Interviewer: How does a nanobody grip a site made mostly of loops, where charged and polar groups that are comfortable in water sit among nonpolar side chains? That is the problem posed by this bacterial CoA-binding protein.

The target is: MPRGNNQKSPSSWSNPGLIREILEESRTVAVVGLSDKTFRPSHDVARFLIEHGYHVVGVNPNVDEILGAICYPTLAEVPEPIDVVCVFRRPEAVDAVVSEVIRLKIPYLWLQIGVVDEAAAQRAHEAGVKVVMNRCMKLELERQ

The starting nanobody is: EVQLVESGGGLVQAGGSLRLSCVASGIDVSGADLAWYRQPPGNERDWVATIYRGKAYYADSVKGRFTVSRDNAKNTLYLQMNSLEPEDTATYYCWDEDFEIWGQGTLVTVSS

The predicted pose of the binder on its target:
């Protein structure tokens, strides 16, 4: 397959090689929309990531700590390098997160199941961010 | 622009009832994950209730007394508060987790 086709638009936002790359290369995961409410999927996924050795930080303006992970009000306030931003937002809120990911020069963006905004994903991709969309980090880790 | 505006607060005697409203604009309430929080005077903001994927969840302190509901035609989230106690005195806020936006709040005072 020619390399030029991949630069214009990925044929799928779930490339297995990229998924494996993110899971193997990332240490620090910023979970946008991390919740202290156990019925939210972000809580379960963050717990799983912590149990599997990832350094998780949260983005939540209402709580200082969830599952032992320090929470910051915004992505920009995280005081350490972030490898991947893992997003639990409704699609309408994704574009603002993409803007911060680009500005902060974060290399990986992971949009969780149901978090689908094709235009935002394309914008991130065109800015050099490697994007996985509509996949679960926990489920993909279980498949490794 | 997403905005949330609460109303319906006021003074009520213990044992009474009150219904709060949160009118949303810029989002559809029918698909939103919205919550009620409250801040008692001089205290931190406490979670009260959440609608998440159409199901309601409640803090233990309000279960059985408070009910969350929606009116999609009016783009409004409601909090029905029954059997009110002085400890329910607080400013009540509507919260959208996805946009991380608070309303301005509505004051509820429960007198004995």
């Amino acid at each position: 397959m020619p390399r030029g086709n991949n630069q214009k638009s990925p044929s799928s936002w779930s490339n297995p090689g990229l998924i494996r790359e993110i899971l193997e290369e990332s240490r620090t995961v910023a979970v946008v929309g991390l919740s202290d409410k156990t019925f939210r999927p972000s809580h379960d996924v963050a717990r799983f990531l912590i149990e599997h050795g990832y350094h998780v930080v949260g983005v939540n303006p209402n709580v200082d700590e969830i599952l032992g992970a320090i929470c910051y009000p915004t992505l920009a306030e995280v005081p350490e390098p972030i490898d991947v931003v893992c997003v639990f937002r409704r699609p309408e809120a994704v574009d603002a997160v993409v803007s911060e990911v680009i500005r902060l020069k974060i290399p990986y963006l992971w949009l969780q199941i149901g978090v689908v905004d094709e235009a935002a994903a394309q914008r991130a991709h065109e800015a050099g961010v490697k994007v996985v969309m509509n996949r679960c980090m926990k489920l993909e880790l279980e498949r490794q | 622009e997403v905005q949330l505006v609460e109303s319906g607060g006021g003074l009520v005697q213990a044992g009474g009832s009150l219904r709060l409203s949160c009118v949303a604009s810029g989002i559809d309430v029918s698909g939103a994950d919205l919550a009620w929080y409250r801040q008692p005077p001089g205290n931190e903001r406490d979670w009260v209730a959440t609608i998440y994927r159409g199901k309601a969840y409640y803090a233990d302190s309000v279960k059985g007394r408070f009910t969350v509901s929606r009116d999609n035609a009016k783009n409004t989230l409601y909090l029905q508060m029954n059997s009110l106690e002085p400890e329910d005195t607080a400013t009540y806020y509507c919260w959208d987790e996805d946009f991380e936006i608070w309303g301005q709040g509505t004051l509820v005072t429960v007198s004995s």

Designer: It has to repay the cost of displacing that water with a fit in both shape and chemistry. Every structure and every change in binding here is a prediction, with no measurement behind it. Numbering runs sequentially along each chain and follows no antibody scheme.

Interviewer: Take the starting nanobody as the working design. What does Phe99→Tyr do in its CDR3 loop?

Designer: The mutant ranks worse, so Phe99 stays. Tyrosine adds a hydroxyl to the ring, but neither version of the binder is placed reliably on the target, so contacts cannot explain the difference.

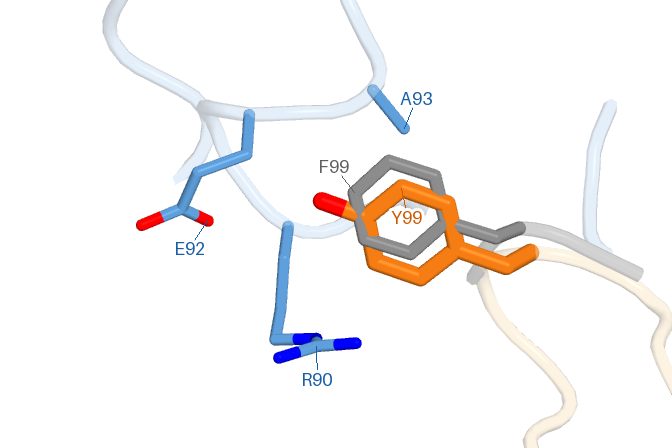
Phe99→Tyr, with the old side chain in gray, the new one in orange, and target residues Arg90, Glu92 and Ala93 in blue. These views use one predicted model apiece and draw its polar contacts as dashes; only those that persist from model to model count as bonds in the text.

Interviewer: What about Asp33→Pro in CDR1 together with Glu97→Pro in CDR3?

Designer: Predicted binding is weaker, and both are dropped. Each mutation removes a negative charge and restricts the backbone. With no dependable model of the complex before or after, the cause remains open.

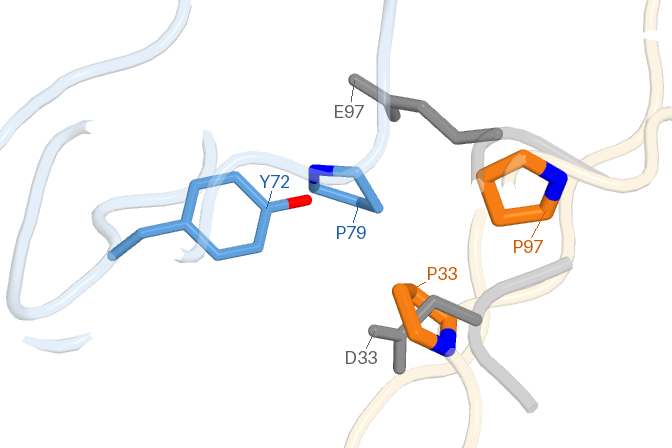
Asp33→Pro and Glu97→Pro, with the old binder overlaid on the new pose and target Tyr72 and Pro79 shown.

Interviewer: And Lys55→Arg in CDR2 with Glu100→Trp in CDR3?

Designer: This mutant ranks better and becomes the working design. The binder now takes a defined position, with its Trp100 lying against target Val59, Asn60, Pro61 and Arg89. A broad indole ring can cover nonpolar valine and proline surfaces in a way glutamate cannot. Binder Arg55 makes no consistent contact, so tryptophan is the likelier contributor, although neither mutation is tested alone.

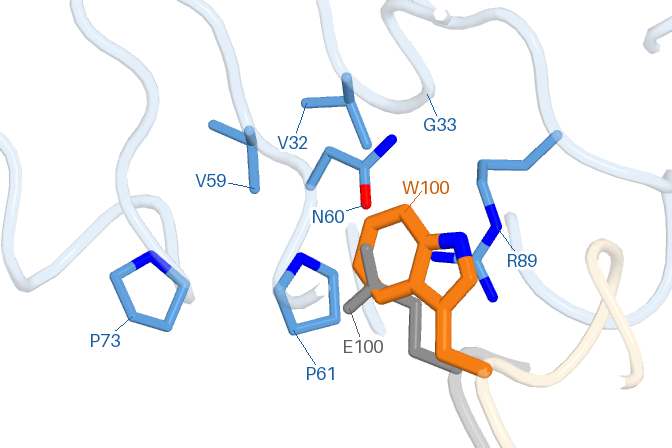
Glu100→Trp among target residues including Val59, Asn60, Pro61 and Arg89.

Interviewer: How does Ala56→Thr in CDR2 fare alongside Glu97→Asp?

Designer: It ranks worse than the working design. There, binder Glu97 rests against target Arg40, while binder Ala56 has no lasting contact. The mutant's placement is uncertain. Aspartate keeps the charge but may lack the reach, or the branched threonine may disturb CDR2.

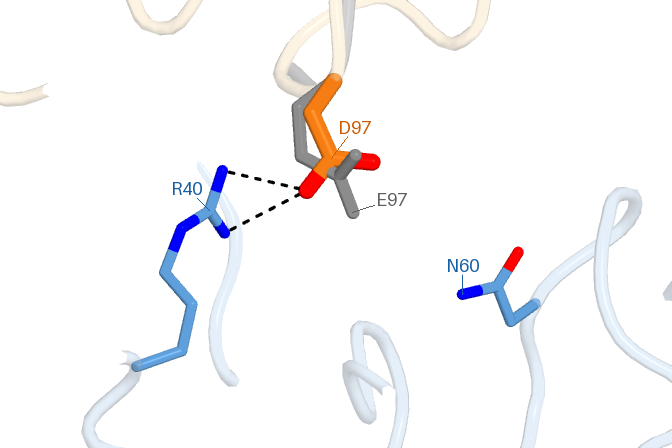
Glu97→Asp with target Arg40 and Asn60.

Interviewer: What happens with Asp98→Glu, in CDR3?

Designer: Predicted binding weakens. Binder Asp98 lies against target Arg90, forms a salt bridge with it, and has a backbone hydrogen bond to target Arg89. With glutamate, no clear binding arrangement emerges. Since the charge is unchanged, I infer that the extra methylene puts the carboxylate in a less useful place.

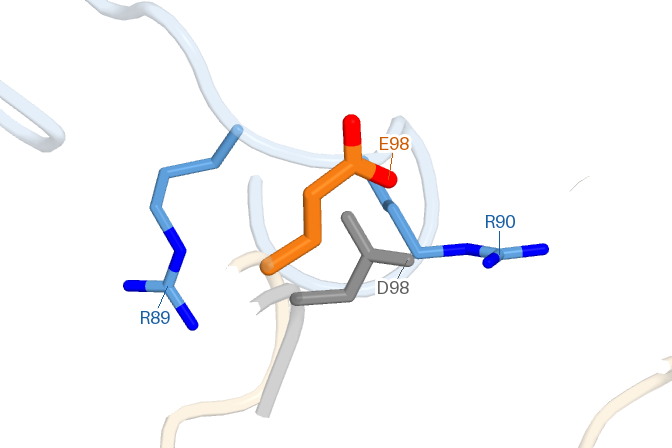
Asp98→Glu with target Arg89 and Arg90.

Interviewer: And Tyr52→His, in CDR2?

Designer: That ranks far worse. Binder Tyr52 nestles against target Phe39, Arg40 and Pro41, whereas the histidine mutant cannot be positioned with confidence. Histidine's smaller, more polar ring probably covers the phenylalanine and proline less well.

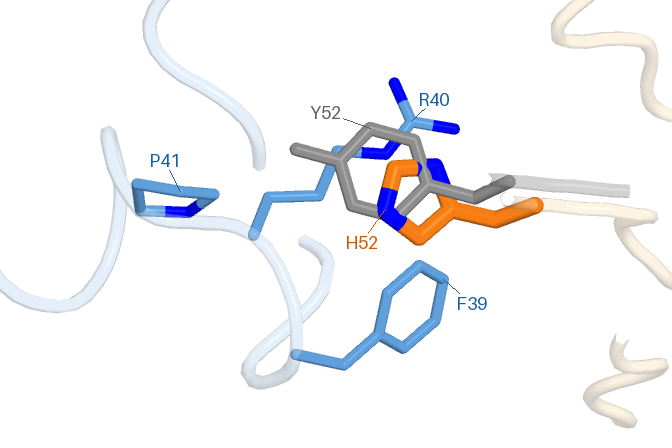
Tyr52→His beside target Phe39, Arg40 and Pro41.

Interviewer: What does Thr50→Ile do in the same loop?

Designer: Predicted binding is much weaker. Binder Thr50 touches target Phe39, and with isoleucine the complex is no longer well defined. A greasier side chain might seem a natural partner for phenylalanine, but the added bulk may not fit, or the threonine hydroxyl may support the binder's own structure.

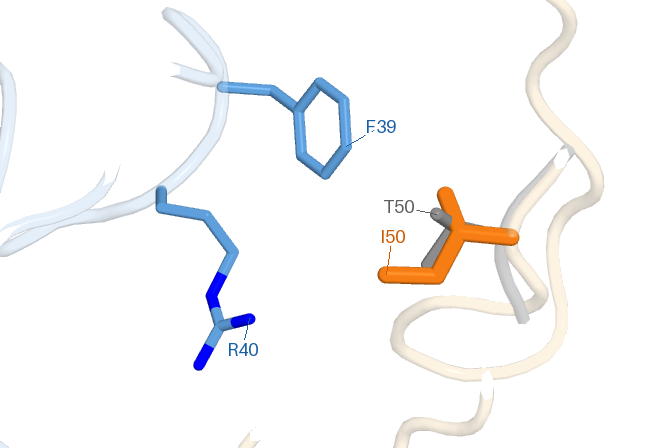
Thr50→Ile with target Phe39 and Arg40.

Interviewer: Suppose Asp33→Gly is combined with Tyr52→Arg.

Designer: The pair ranks worse. It removes both the salt bridge from binder Asp33 to target Arg40 and the ring that meets target Phe39, Arg40 and Pro41, leaving no trustworthy pose. The new arginine could be repelled by Arg40, and glycine could loosen CDR1, but those effects cannot be separated.

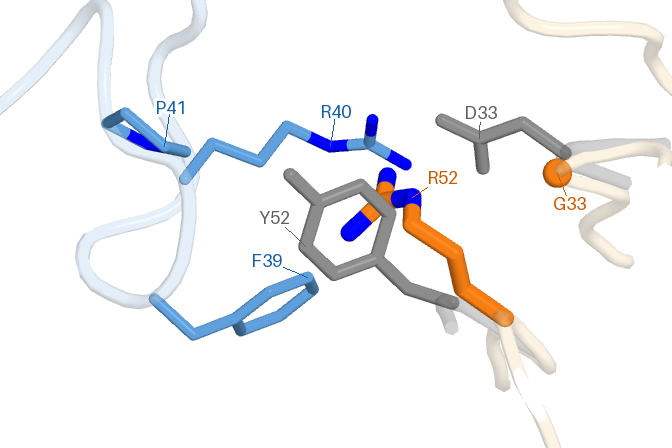
Asp33→Gly and Tyr52→Arg, overlaid on the earlier design's pose, with target Phe39, Arg40 and Pro41.

Interviewer: How about Gly31→Asn in CDR1, paired with Glu97→Asp?

Designer: Binding is predicted to be weaker. In the working design, Gly31 has a backbone hydrogen bond to target Arg90 and Glu97 leans on target Arg40; the mutant has no settled position. Both mutants carrying Asp97 rank worse, which hints that length matters there, though each carries another mutation.

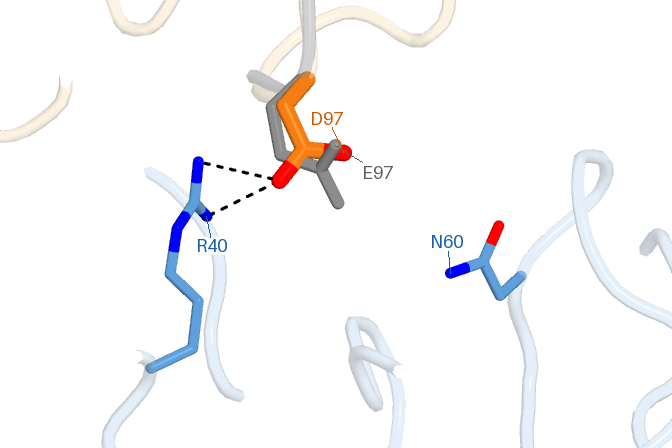
Glu97→Asp shown near target Arg40 and Asn60.

Interviewer: What comes of Asp33→Glu with Glu97→Gln?

Designer: This one ranks far worse. Both original binder residues meet target Arg40, Asp33 through a salt bridge. Lengthening one acid while neutralizing the other plausibly spoils the fit around that arginine, though the mutant's pose is too uncertain to show how.

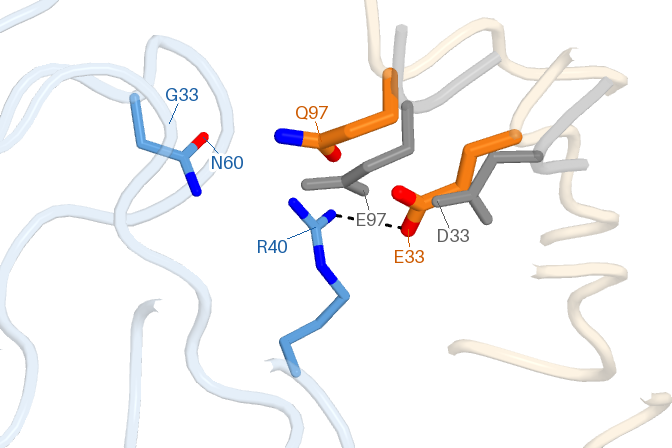
Asp33→Glu and Glu97→Gln with target Gly33, Arg40 and Asn60.

Interviewer: And Phe99→Gly?

Designer: Predicted binding is stronger, and Gly99 joins the working design. The phenylalanine only grazes target Arg89, and glycine only brushes Arg89 and Arg90. The telling changes are nearby: binder Asp96 gains a salt bridge to target Arg90, while binder Asp98 switches its salt bridge from Arg90 to target Arg40. Trading a little-used ring for a flexible glycine may let CDR3 arrange its acids better.

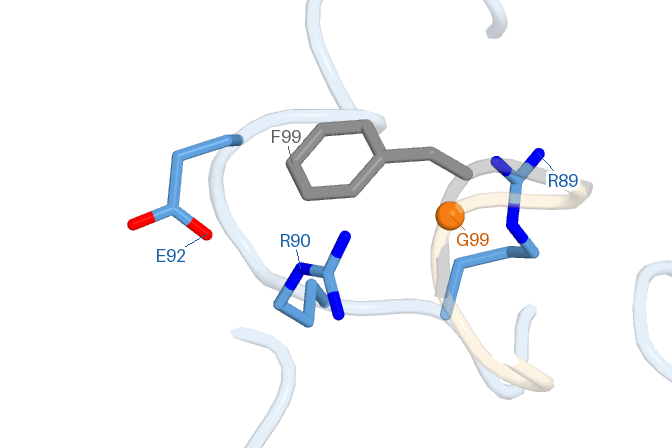
Phe99→Gly with target Arg89, Arg90 and Glu92.

Interviewer: What does Asp33→His do on that background?

Designer: It ranks far worse. Binder Asp33 sits against target Arg40 and forms a salt bridge with it, while the histidine mutant finds no reliable placement. Histidine is bulkier and lacks the negative charge, so this mutant alone cannot distinguish crowding from lost attraction.

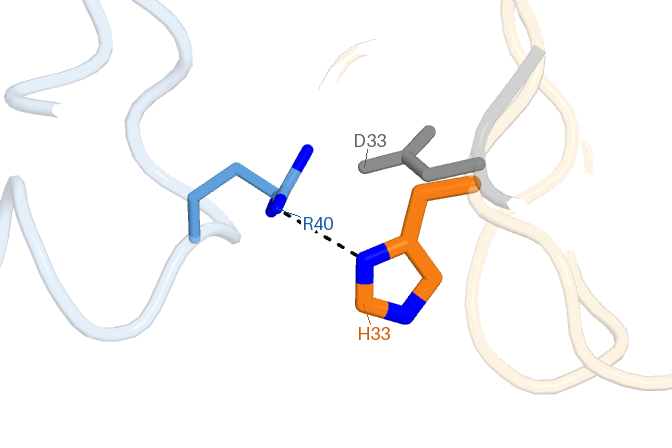
Asp33→His beside target Arg40.

Interviewer: How do Asp96→Tyr and Gly99→Ser fare together in CDR3?

Designer: They make predicted binding much weaker, and the pose becomes doubtful. Tyrosine cannot replace the salt bridge from binder Asp96 to target Arg90. Gly99 has little direct contact to lose, but serine could restrict a backbone shape that glycine allows.

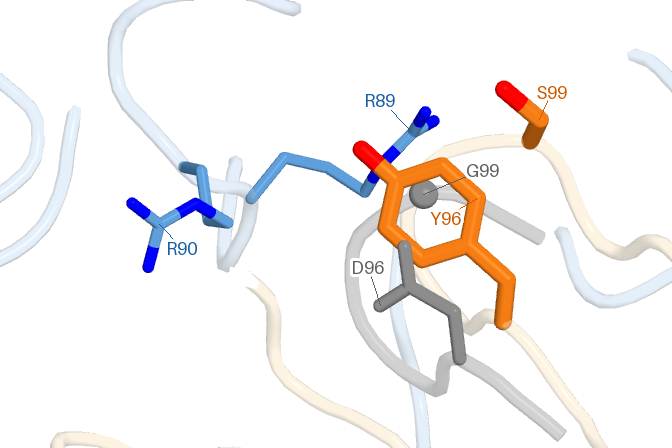
Asp96→Tyr and Gly99→Ser with target Arg89 and Arg90.

Interviewer: And Asp96→Ile with Gly99→Thr?

Designer: That mutant also ranks far worse. The acid facing target Arg90 is gone, and the binder's position is unresolved. Both new side chains branch close to the backbone, so the cause could be a stiffer loop, the missing charge, or both.

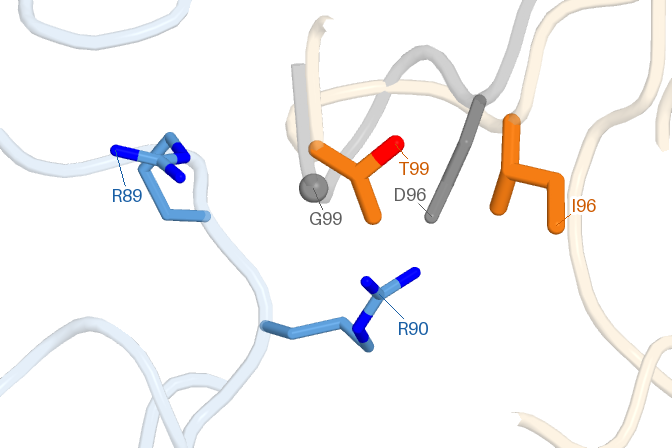
Asp96→Ile and Gly99→Thr, overlaid on the earlier design's pose, with target Arg89 and Arg90.

Interviewer: What about Asp33→Ala with Tyr52→Phe?

Designer: Predicted binding is far stronger, and both enter the working design. Binder Phe52 keeps tyrosine's contacts with target Phe39, Arg40 and Pro41, without the hydroxyl. Binder Ala33 gives up the salt bridge and only skims Arg40. Meanwhile, binder Glu97 gains a salt bridge to Arg40 and a hydrogen bond to target Ser35, though it also comes near the like charge of target Asp36.

An acid at binder position 33 is therefore dispensable in this setting. Alanine may leave room for Glu97 to engage the arginine, and histidine's problem may be its size. Phenylalanine may also be easier to bury than tyrosine, so neither mutation can claim the gain alone.

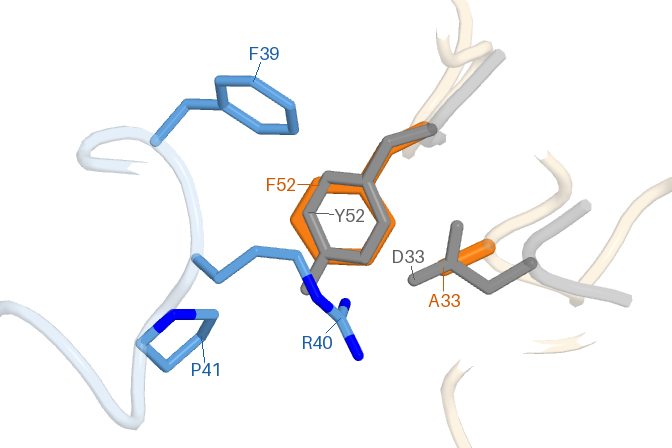
Asp33→Ala and Tyr52→Phe with target Phe39, Arg40 and Pro41.

Interviewer: What happens with Asp96→Arg and Asp98→Asn?

Designer: The mutant ranks far worse and is set aside. In the working design, Asp96 pairs with target Arg90, while Asp98 pairs with target Arg40 and has backbone hydrogen bonds to Arg89 and Arg90. Reversing one charge and neutralizing the other leaves no convincing pose, probably because the loop no longer complements those arginines.

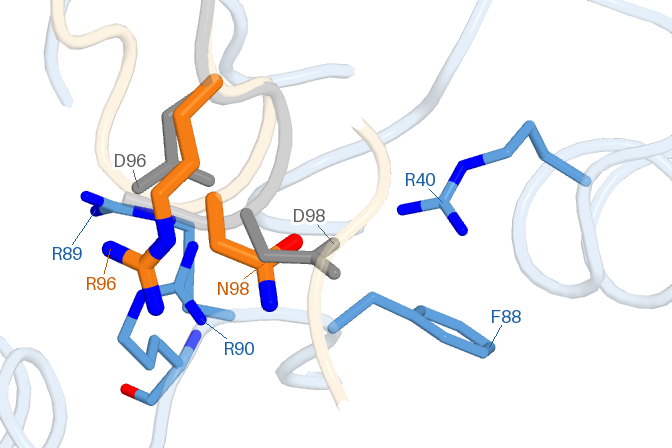
Asp96→Arg and Asp98→Asn, overlaid on the earlier design's pose, with target Arg40, Phe88, Arg89 and Arg90.

Interviewer: Which design is best overall?

Designer: The one carrying Asp33→Ala, Tyr52→Phe, Lys55→Arg, Phe99→Gly and Glu100→Trp. It ranks far better than the start, and its interface is predicted with moderate confidence.

Its sequence is: EVQLVESGGGLVQAGGSLRLSCVASGIDVSGAALAWYRQPPGNERDWVATIFRGRAYYADSVKGRFTVSRDNAKNTLYLQMNSLEPEDTATYYCWDEDGWIWGQGTLVTVSS

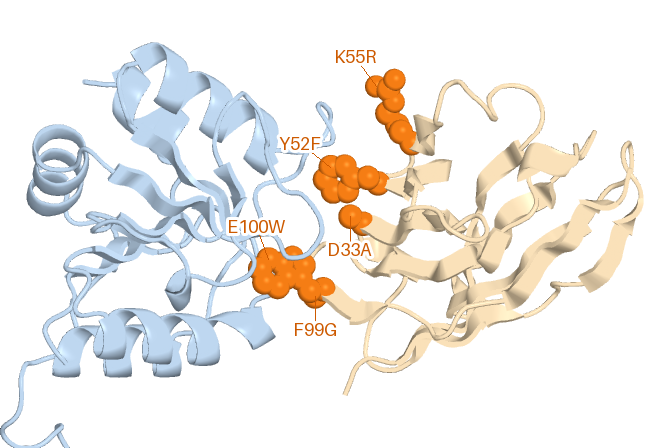
The whole final complex, with the target in pale blue, the binder in pale orange, and side chains that differ from the start as orange spheres.

Interviewer: So what does this target want from a binder?

Designer: The predictions favor an acidic CDR3 with well-placed charges: Asp96 facing target Arg90, and Glu97 and Asp98 facing target Arg40. Beside them they favor glycine at 99, which in the final model has a backbone hydrogen bond to target Arg89, and a broad ring at 100, where tryptophan covers the target's Val59 to Pro61 stretch and Arg89.

Target Phe39 is met by the binder's small Thr50 and its aromatic Trp47, Phe52 and Tyr57, with phenylalanine at 52 favored in combination with alanine at 33. Binder Tyr37 hydrogen-bonds to target Lys37, and binder Ile27 rests on target Arg90, although positions 27, 37, 47 and 57 are untested by mutation.

On the binder, the predictions argue against histidine at 33 or 52, isoleucine at 50, an aromatic ring at 99, a longer acid at 98, and combinations that shorten Glu97 or strip acids from positions 96 to 98. They favor acids of suitable reach for the target's arginines, aromatic rings for its nonpolar patches, and small residues in between.